The target is a GIN domain-containing protein from Acinetobacter junii.

Target sequence: GYYLSMILFCMLAAGNINLSGRIKNVDAKLSGTGTINLKNLICDIATLKLSGVGTIKSHVIESVTAKVSGVGDIKIYGNPIERNVSKSGLGKIKFK

Starting nanobody binder, numbered sequentially along the chain: QVQLVESGGGLVQPGGSLRLSCVDSRSISGYPQYNWYRQAPGKERELVAALFRDGGALYADSVKGRFTISRDNAKNTVYLQMRDLKPEDTAVYYCNLIERRDGRGTPWGQGTQVTVSS

This is the structural model for those sequences.
């Protein structure tokens, strides 16, 4: 359906994820090399972790928790009200 | 041990249909998410479809409207119904499940080859 009340889990060791639609929660972790592209998947709450190499894009409208400990960027769309970010690597967390 | 076995691939003409199966030796009920991925030669593996415990689904834009993910708990099987197949759907298709405890995906199997050729 258009609005899913569940949590999308994206656990990527290698490769690409590109999804669109509407869901309540996203839990996305990029631990290897690749791209998690959820720019066109609108969610309320997201937890985003980049420990590998690449890019995570997510559209979040209420609350985001984002951590970069690897190389690359987390790009957050949707101007979420609540923002909890941390960096311990060379990557960046960018709000678009 | 190999727990998930993909099958149902083959050679098909453009516009054709195939149904892929992924059999779990254990019950598939209760998992939060069921996935199909594909990998074409020279390309990275990509997520094709995700099915949630409540029956909702998300699809890659390239397959929306043509592919349907489903499951049959009595047969411990996850399906990918593919319709209107195109040459760009040519790939090895893999399934995995998301573990409840830590959100990790199950290990990859050998996959099943789909070839769409005129």

All structures and binding outcomes here are computed predictions, not measurements.

## Variant 1

The starting design is the first template. Its Leu58, in CDR2, packs against target Leu4, Leu8, Leu19 and Leu41, while Gly103, in CDR3, grazes target Phe9 and Met11. What does p.Leu58Thr/p.Gly103His do to predicted affinity?

Result: It lowers it sharply, leaving no reliable pose. Small, polar threonine probably covers the target's leucine cluster poorly, though His103 may contribute.

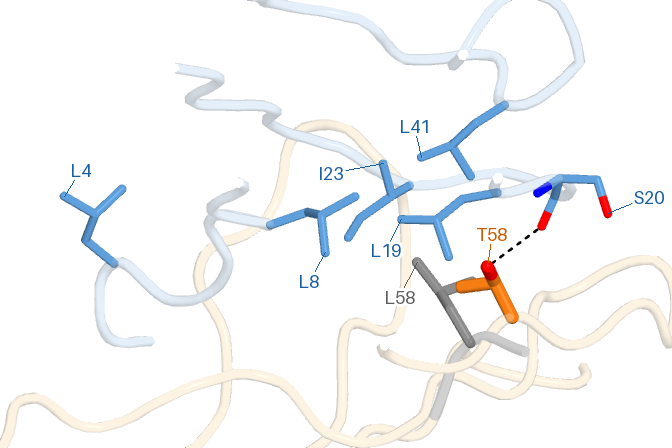
Binder p.Leu58Thr near target Leu8, Leu19 and Leu41, with old side chains gray, new ones orange and target residues blue. These views use one predicted model apiece and draw its polar contacts as dashes; the text follows the consensus of the predictions, so the two can differ.

## Variant 2

Binder Pro32, in CDR1, rests on target Phe9; Glu99, in CDR3, has no lasting contact. Does p.Pro32Val/p.Glu99Ser compromise recognition?

Result: No, predicted recognition is essentially unaffected, and the template stays. Val32 also rests on Phe9, plausibly an equivalent nonpolar contact, and Ser99 remains unengaged. Binder Lys64 loses its hydrogen bond to the target's Ser20 backbone.

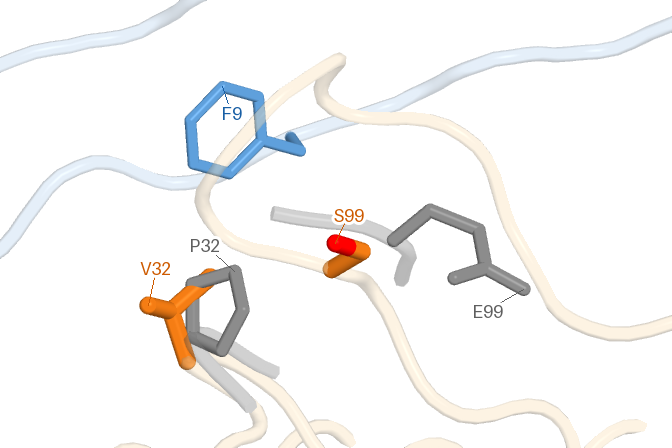
Binder p.Pro32Val/p.Glu99Ser with target Phe9.

## Variant 3

Binder Gly56, in CDR2, brushes target Leu4, and Leu58 sits in the leucine cluster. How does p.Gly56Lys/p.Leu58Ile change affinity?

Result: Predicted affinity falls steeply, and the complex cannot be modelled confidently. Isoleucine is hydrophobic too, so its different branching may matter, or the loop may need glycine's flexibility.

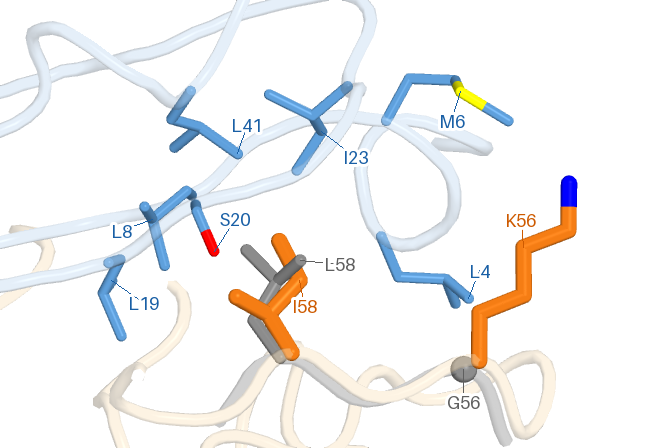
Binder p.Gly56Lys/p.Leu58Ile near target Leu4, Leu8, Leu19 and Leu41.

## Variant 4

In CDR2, binder Phe52 contacts target Leu4, Met6, Leu8 and Ile23, and Asp54 leans on Met6. Does p.Phe52Val/p.Asp54Met improve, impair or maintain binding?

Result: It is predicted to maintain it, and the template stays. Val52 still reaches Met6, Leu8 and Ile23, suggesting that no aromatic ring is needed. Met54 finds no steady partner, and binder Pro32 and Leu58 lose target Phe9 and Leu4, respectively.

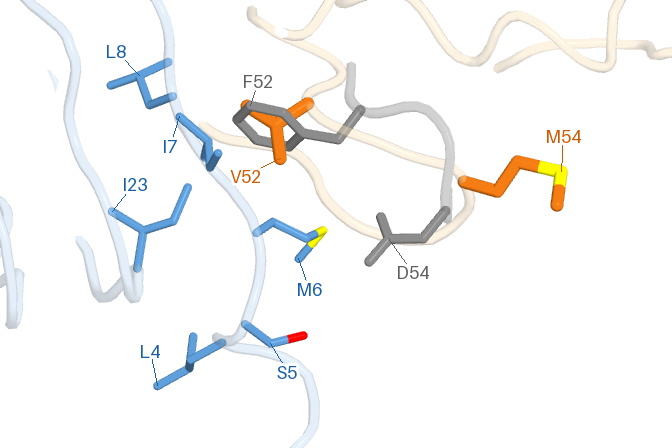
Binder p.Phe52Val/p.Asp54Met near target Met6, Leu8 and Ile23.

## Variant 5

Binder Phe52 occupies that same nonpolar patch, while Tyr59, also in CDR2, skims target Leu19 and Ser20. Does p.Phe52Tyr/p.Tyr59Glu hurt binding?

Result: Yes, predicted binding suffers badly, and no dependable pose emerges. Tyrosine's hydroxyl may be costly to bury in the patch, or losing the ring at 59 may unsettle the neighboring Leu58.

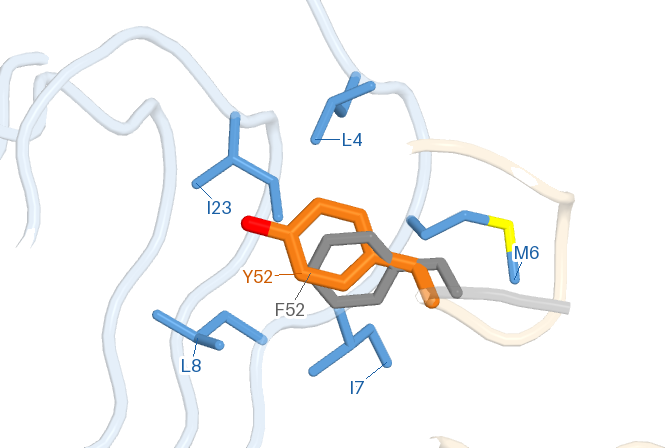
Binder p.Phe52Tyr, overlaid on the template's pose, near target Met6, Leu8 and Ile23.

## Variant 6

Binder Phe52 lies against target Leu4, Met6, Leu8 and Ile23, and Gly103 grazes target Phe9 and Met11. Would p.Phe52Leu/p.Gly103Pro tighten or loosen the grip?

Result: It tightens the predicted grip, and this becomes the template. Leu52 packs only against Leu8, and Pro103 just brushes Met11. Binder Pro32, Glu44 and Leu58 lose target Phe9, Gly15 and Leu4, respectively. The contacts do not explain the gain; proline may stiffen CDR3 usefully.

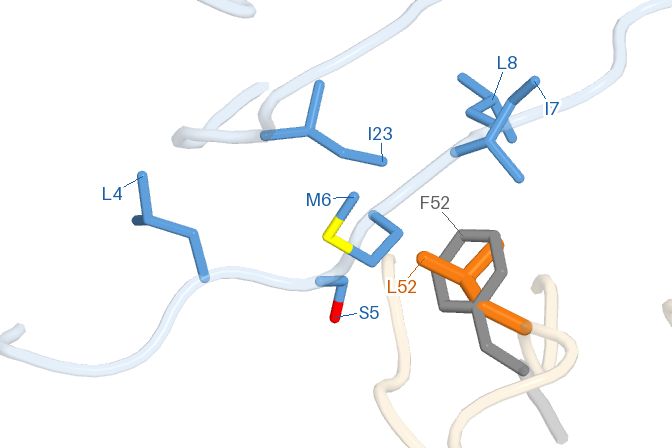
Binder p.Phe52Leu near target Met6, Leu8 and Ile23.

## Variant 7

Binder Asp54 now packs against target Ser5 and hydrogen-bonds to it and the Met6 backbone. Binder Leu58 contacts target Leu8, Leu19 and Leu41. What does p.Asp54Glu/p.Leu58Tyr do to predicted affinity?

Result: It lowers it greatly, with no trustworthy pose. Tyrosine may not fit the leucine cluster, and the longer glutamate may overshoot aspartate's partners.

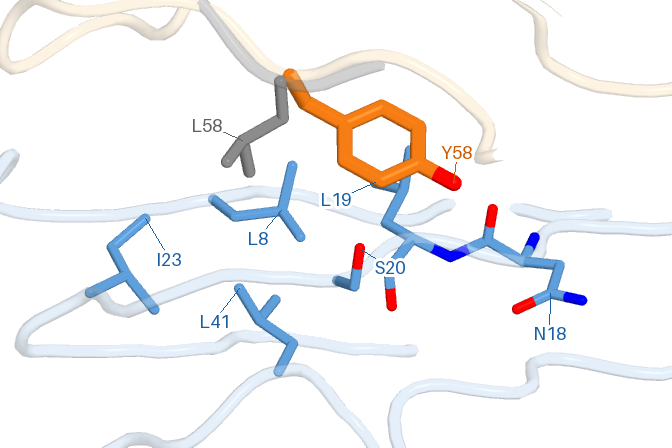
Binder p.Leu58Tyr, overlaid on the template's pose, near target Leu8, Leu19 and Leu41.

## Variant 8

Binder Gln33, in CDR1, packs against target Phe9 and hydrogen-bonds to its backbone; Ala50, in CDR2, lightly touches target Leu8. Does p.Gln33Ile/p.Ala50Phe compromise recognition?

Result: Yes, predicted recognition is severely compromised, and placement becomes uncertain. Isoleucine's side chain cannot hydrogen-bond, and phenylalanine may crowd the target strand. Either could be responsible.

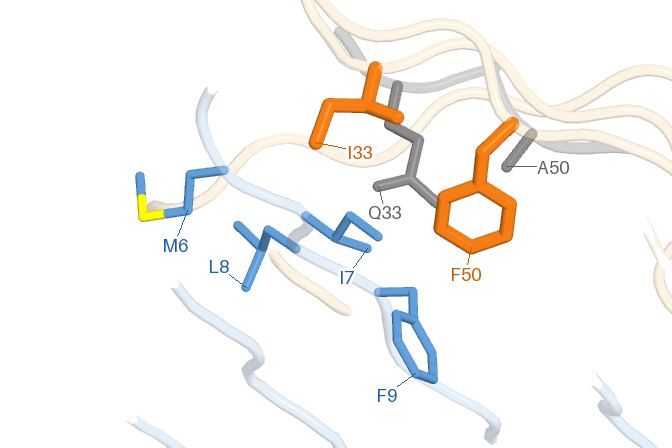
Binder p.Gln33Ile/p.Ala50Phe near target Leu8 and Phe9.

## Variant 9

Binder Gly56 skims target Ser5, and Leu58 nestles among target Leu8, Leu19 and Leu41. How does p.Gly56Arg/p.Leu58Arg change affinity?

Result: Predicted affinity drops heavily, without a credible pose. A charge probably suits the leucine cluster poorly, and position 56 again loses its flexible glycine.

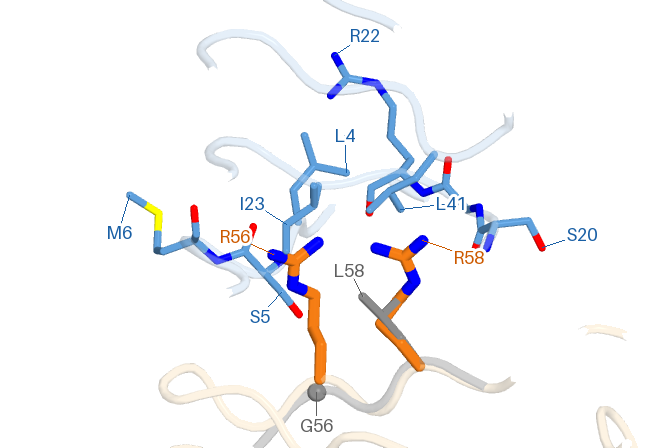
Binder p.Gly56Arg/p.Leu58Arg, overlaid on the template's pose, near target Ser5, Ile23 and Leu41.

## Variant 10

Binder Asp54 hydrogen-bonds to target Ser5 and Met6, while Tyr59 grazes target Asn18, Leu19 and Ser20. Does p.Asp54Pro/p.Tyr59Gln improve, impair or maintain binding?

Result: It is predicted to impair it. Pro54 holds no steady contact, Gln59 grazes the same residues, and binder Leu52 gains target Met6. The lost hydrogen bonds may matter, although Met54 was tolerated before they formed; losing Tyr59 is another candidate.

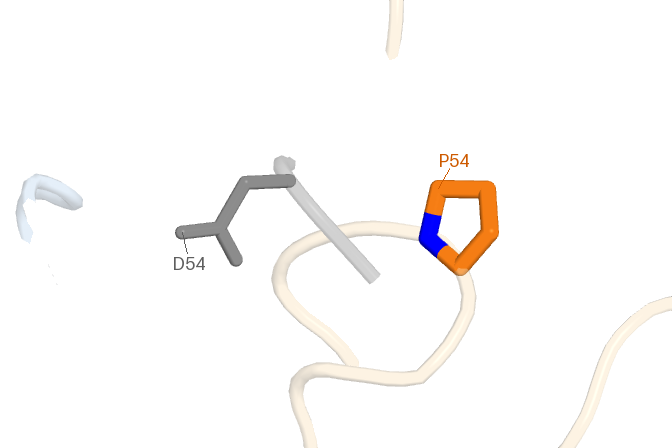
Binder p.Asp54Pro, with the template overlaid on the new pose.

## Variant 11

Binder Asp102 and Arg104, both in CDR3, have no persistent target contact. Does p.Asp102Glu/p.Arg104Pro hurt binding?

Result: No, it helps predicted binding and becomes the template. Glu102 forms a salt bridge with target Lys29, Pro104 brushes target Met11, and binder Arg101 gains a salt bridge with target Asp27. Glutamate's extra reach and proline's rigidity may together align these complementary charges.

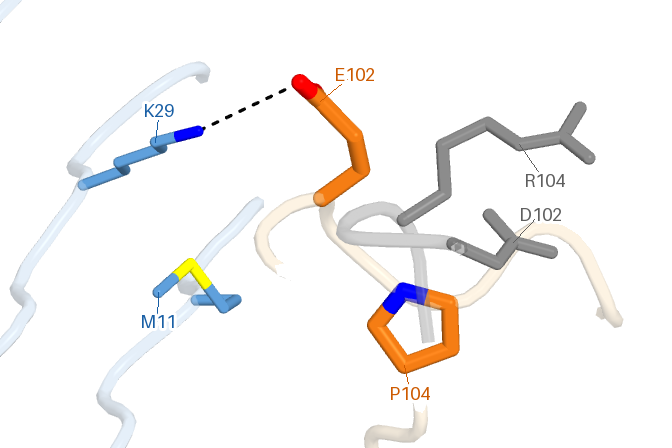
Binder p.Asp102Glu/p.Arg104Pro with target Met11 and Lys29.

## Variant 12

Binder Gly55, in CDR2, lightly touches target Tyr3, and Glu102 pairs with target Lys29. Would p.Gly55Tyr/p.Glu102Phe tighten or loosen the grip?

Result: It loosens the predicted grip greatly. Tyr55 packs against target Met6 and Ile23 and hydrogen-bonds to the Arg22 backbone, but Phe102 finds no partner. Both CDR3 salt bridges disappear, as do binder Asp54's hydrogen bonds to target Tyr3 and Met6. These losses probably outweigh the new packing.

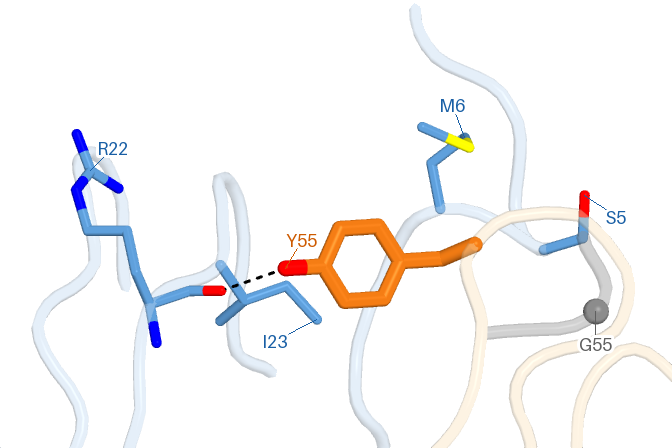
Binder p.Gly55Tyr near target Met6, Arg22 and Ile23.

## Variant 13

Binder Leu52 rests on target Leu8, and Pro103 now packs against target Met11. What does p.Leu52Tyr/p.Pro103Phe do to predicted affinity?

Result: It lowers it sharply, and the binder docks differently. Tyr52 moves to target Gly78, Asn79 and Lys96, and Phe103 to target Leu4, Met6 and Arg22 through Lys24. One or both rings probably fit the original arrangement poorly.

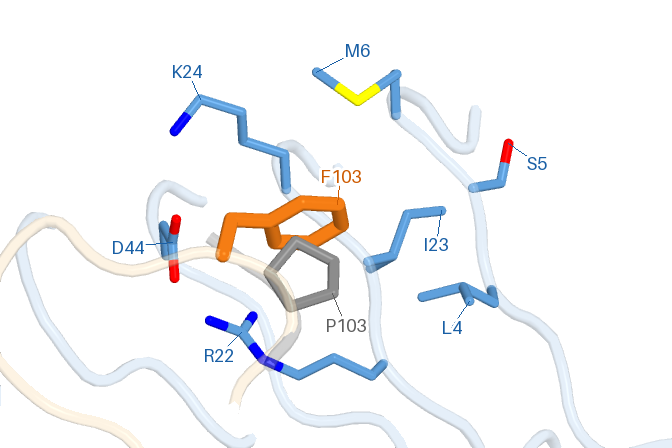
Binder p.Pro103Phe near target Leu4, Met6 and Ile23, with the template overlaid on the new pose.

## Variant 14

Binder Asp54 hydrogen-bonds to target Tyr3, Ser5 and Met6, and Leu58 contacts target Leu8, Leu19 and Leu41. Does p.Asp54Glu/p.Leu58Gln compromise recognition?

Result: Yes, predicted recognition is badly compromised, and no convincing pose remains. Polar glutamine seems ill suited to the leucine cluster, though Glu54 may share the blame.

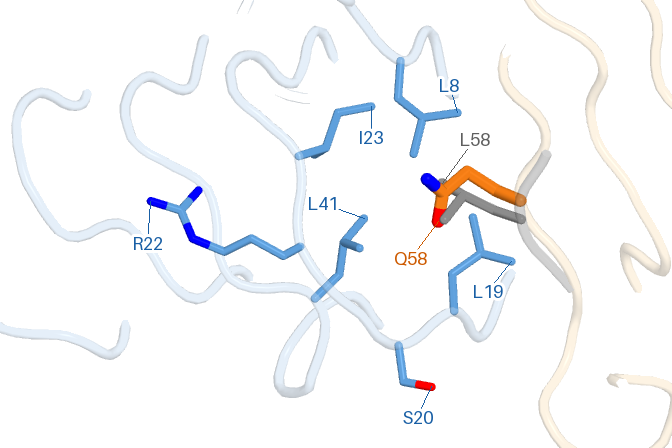
Binder p.Leu58Gln near target Leu8, Leu19 and Leu41.

## Variant 15

Binder Pro32 currently lacks a steady contact, while Ile98, in CDR3, packs against target Phe9 and Met11. How does p.Pro32Leu/p.Ile98Leu change affinity?

Result: Predicted affinity rises, and this becomes the template. Leu32 reaches Phe9, and Leu98 keeps both partners. Binder Tyr37 gains target Leu12 and Pro103 gains target Leu12 and Ala13, although Asp54 loses target Tyr3. Fuller nonpolar coverage of this strand plausibly explains the improvement.

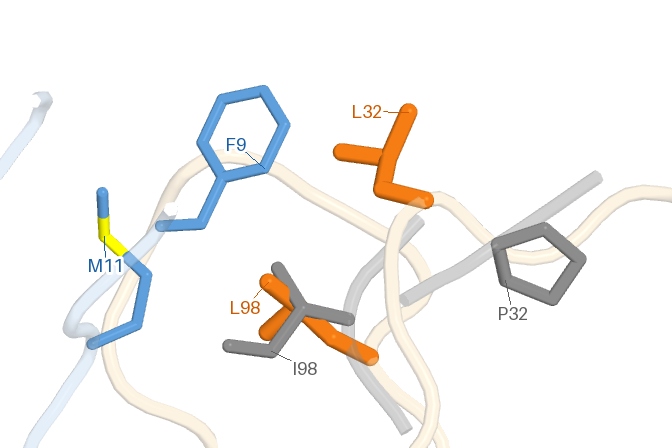
Binder p.Pro32Leu/p.Ile98Leu with target Phe9 and Met11.

## Variant 16

Binder Leu32 packs against target Phe9, and Tyr59 skims target Leu19. Does p.Leu32Thr/p.Tyr59Arg improve, impair or maintain binding?

Result: It is predicted to impair it severely. Thr32 loses Phe9, and Arg59 only grazes target Asn18, Leu19 and Ser20. Binder Tyr37 releases target Leu12, and Arg101 releases target Asp27 and Lys29. Threonine may be too polar for Phe9, but every variant replacing Tyr59 has also fared worse.

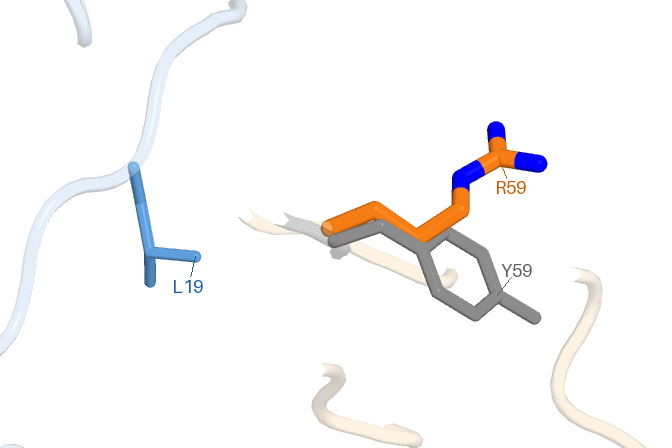
Binder p.Tyr59Arg with target Leu19.

## Variant 17

Binder Leu58 contacts target Leu8, Leu19 and Leu41, and Glu102 pairs with target Lys29. Does p.Leu58Ala/p.Glu102Asp hurt binding?

Result: Yes, predicted binding suffers greatly. Ala58 retains only Leu19, and Asp102 merely brushes target Met11; both side chains seem too short. Binder Arg45 and Leu47 lose their backbone hydrogen bonds with target Asn16, and Tyr37 loses target Leu12. New packing of binder Leu32 on target Leu4, and Leu52 on target Ile7 and Ile23, does not compensate.

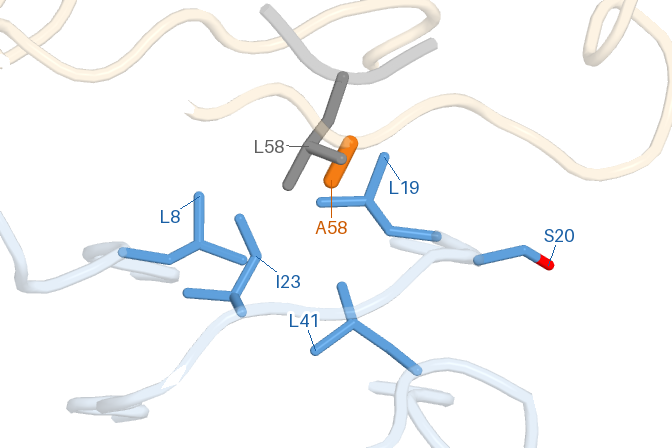
Binder p.Leu58Ala near target Leu8, Leu19 and Leu41.

## The final design

Variant 15 is the best overall, with a confidently modelled interface and far better predicted binding than the start. It carries p.Pro32Leu/p.Phe52Leu/p.Ile98Leu/p.Asp102Glu/p.Gly103Pro/p.Arg104Pro.

Final sequence: QVQLVESGGGLVQPGGSLRLSCVDSRSISGYLQYNWYRQAPGKERELVAALLRDGGALYADSVKGRFTISRDNAKNTVYLQMRDLKPEDTAVYYCNLLERREPPGTPWGQGTQVTVSS

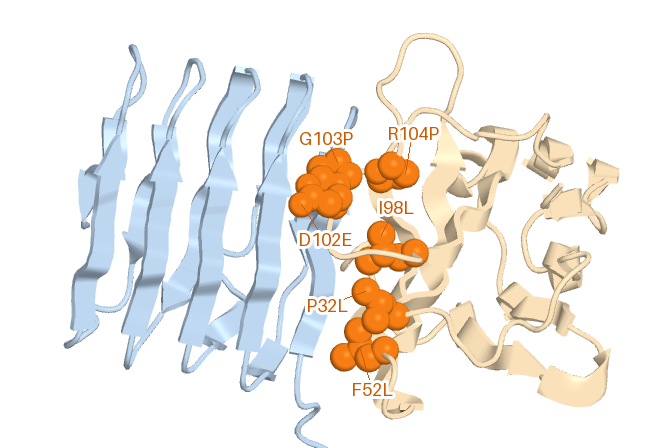
The final complex, with the target pale blue, the binder pale orange and side chains differing from the start as orange spheres.

## What the target wants

The predictions favor nonpolar coverage of the target's strands: binder Leu58 against Leu8, Leu19 and Leu41; Leu52 against Leu8; Leu32 and Leu98 against Phe9; and Pro103, beside Pro104, over Met11 through Ala13. In the binder's framework, Tyr37 covers target Leu12, and Leu47 covers target Ile17 and Leu19.

They also favor keeping the polar anchors. Binder Gln33 hydrogen-bonds to the target's Phe9 backbone, Asp54 to Ser5, Asp61 and Lys64 to Ser20, and Glu44 and the backbones of Arg45 and Leu47 to Asn16. Binder Arg101 and Glu102 supply opposite charges for target Asp27 and Lys29, with glutamate reaching where aspartate does not.

The predictions argue most consistently against replacing binder Leu58, even with isoleucine. They also disfavor losing Tyr59 or Glu102, tyrosine at 52, threonine at 32, and bulky side chains at 50, 55, 56 or 103. Because every variant pairs two replacements, each single-position preference remains an inference.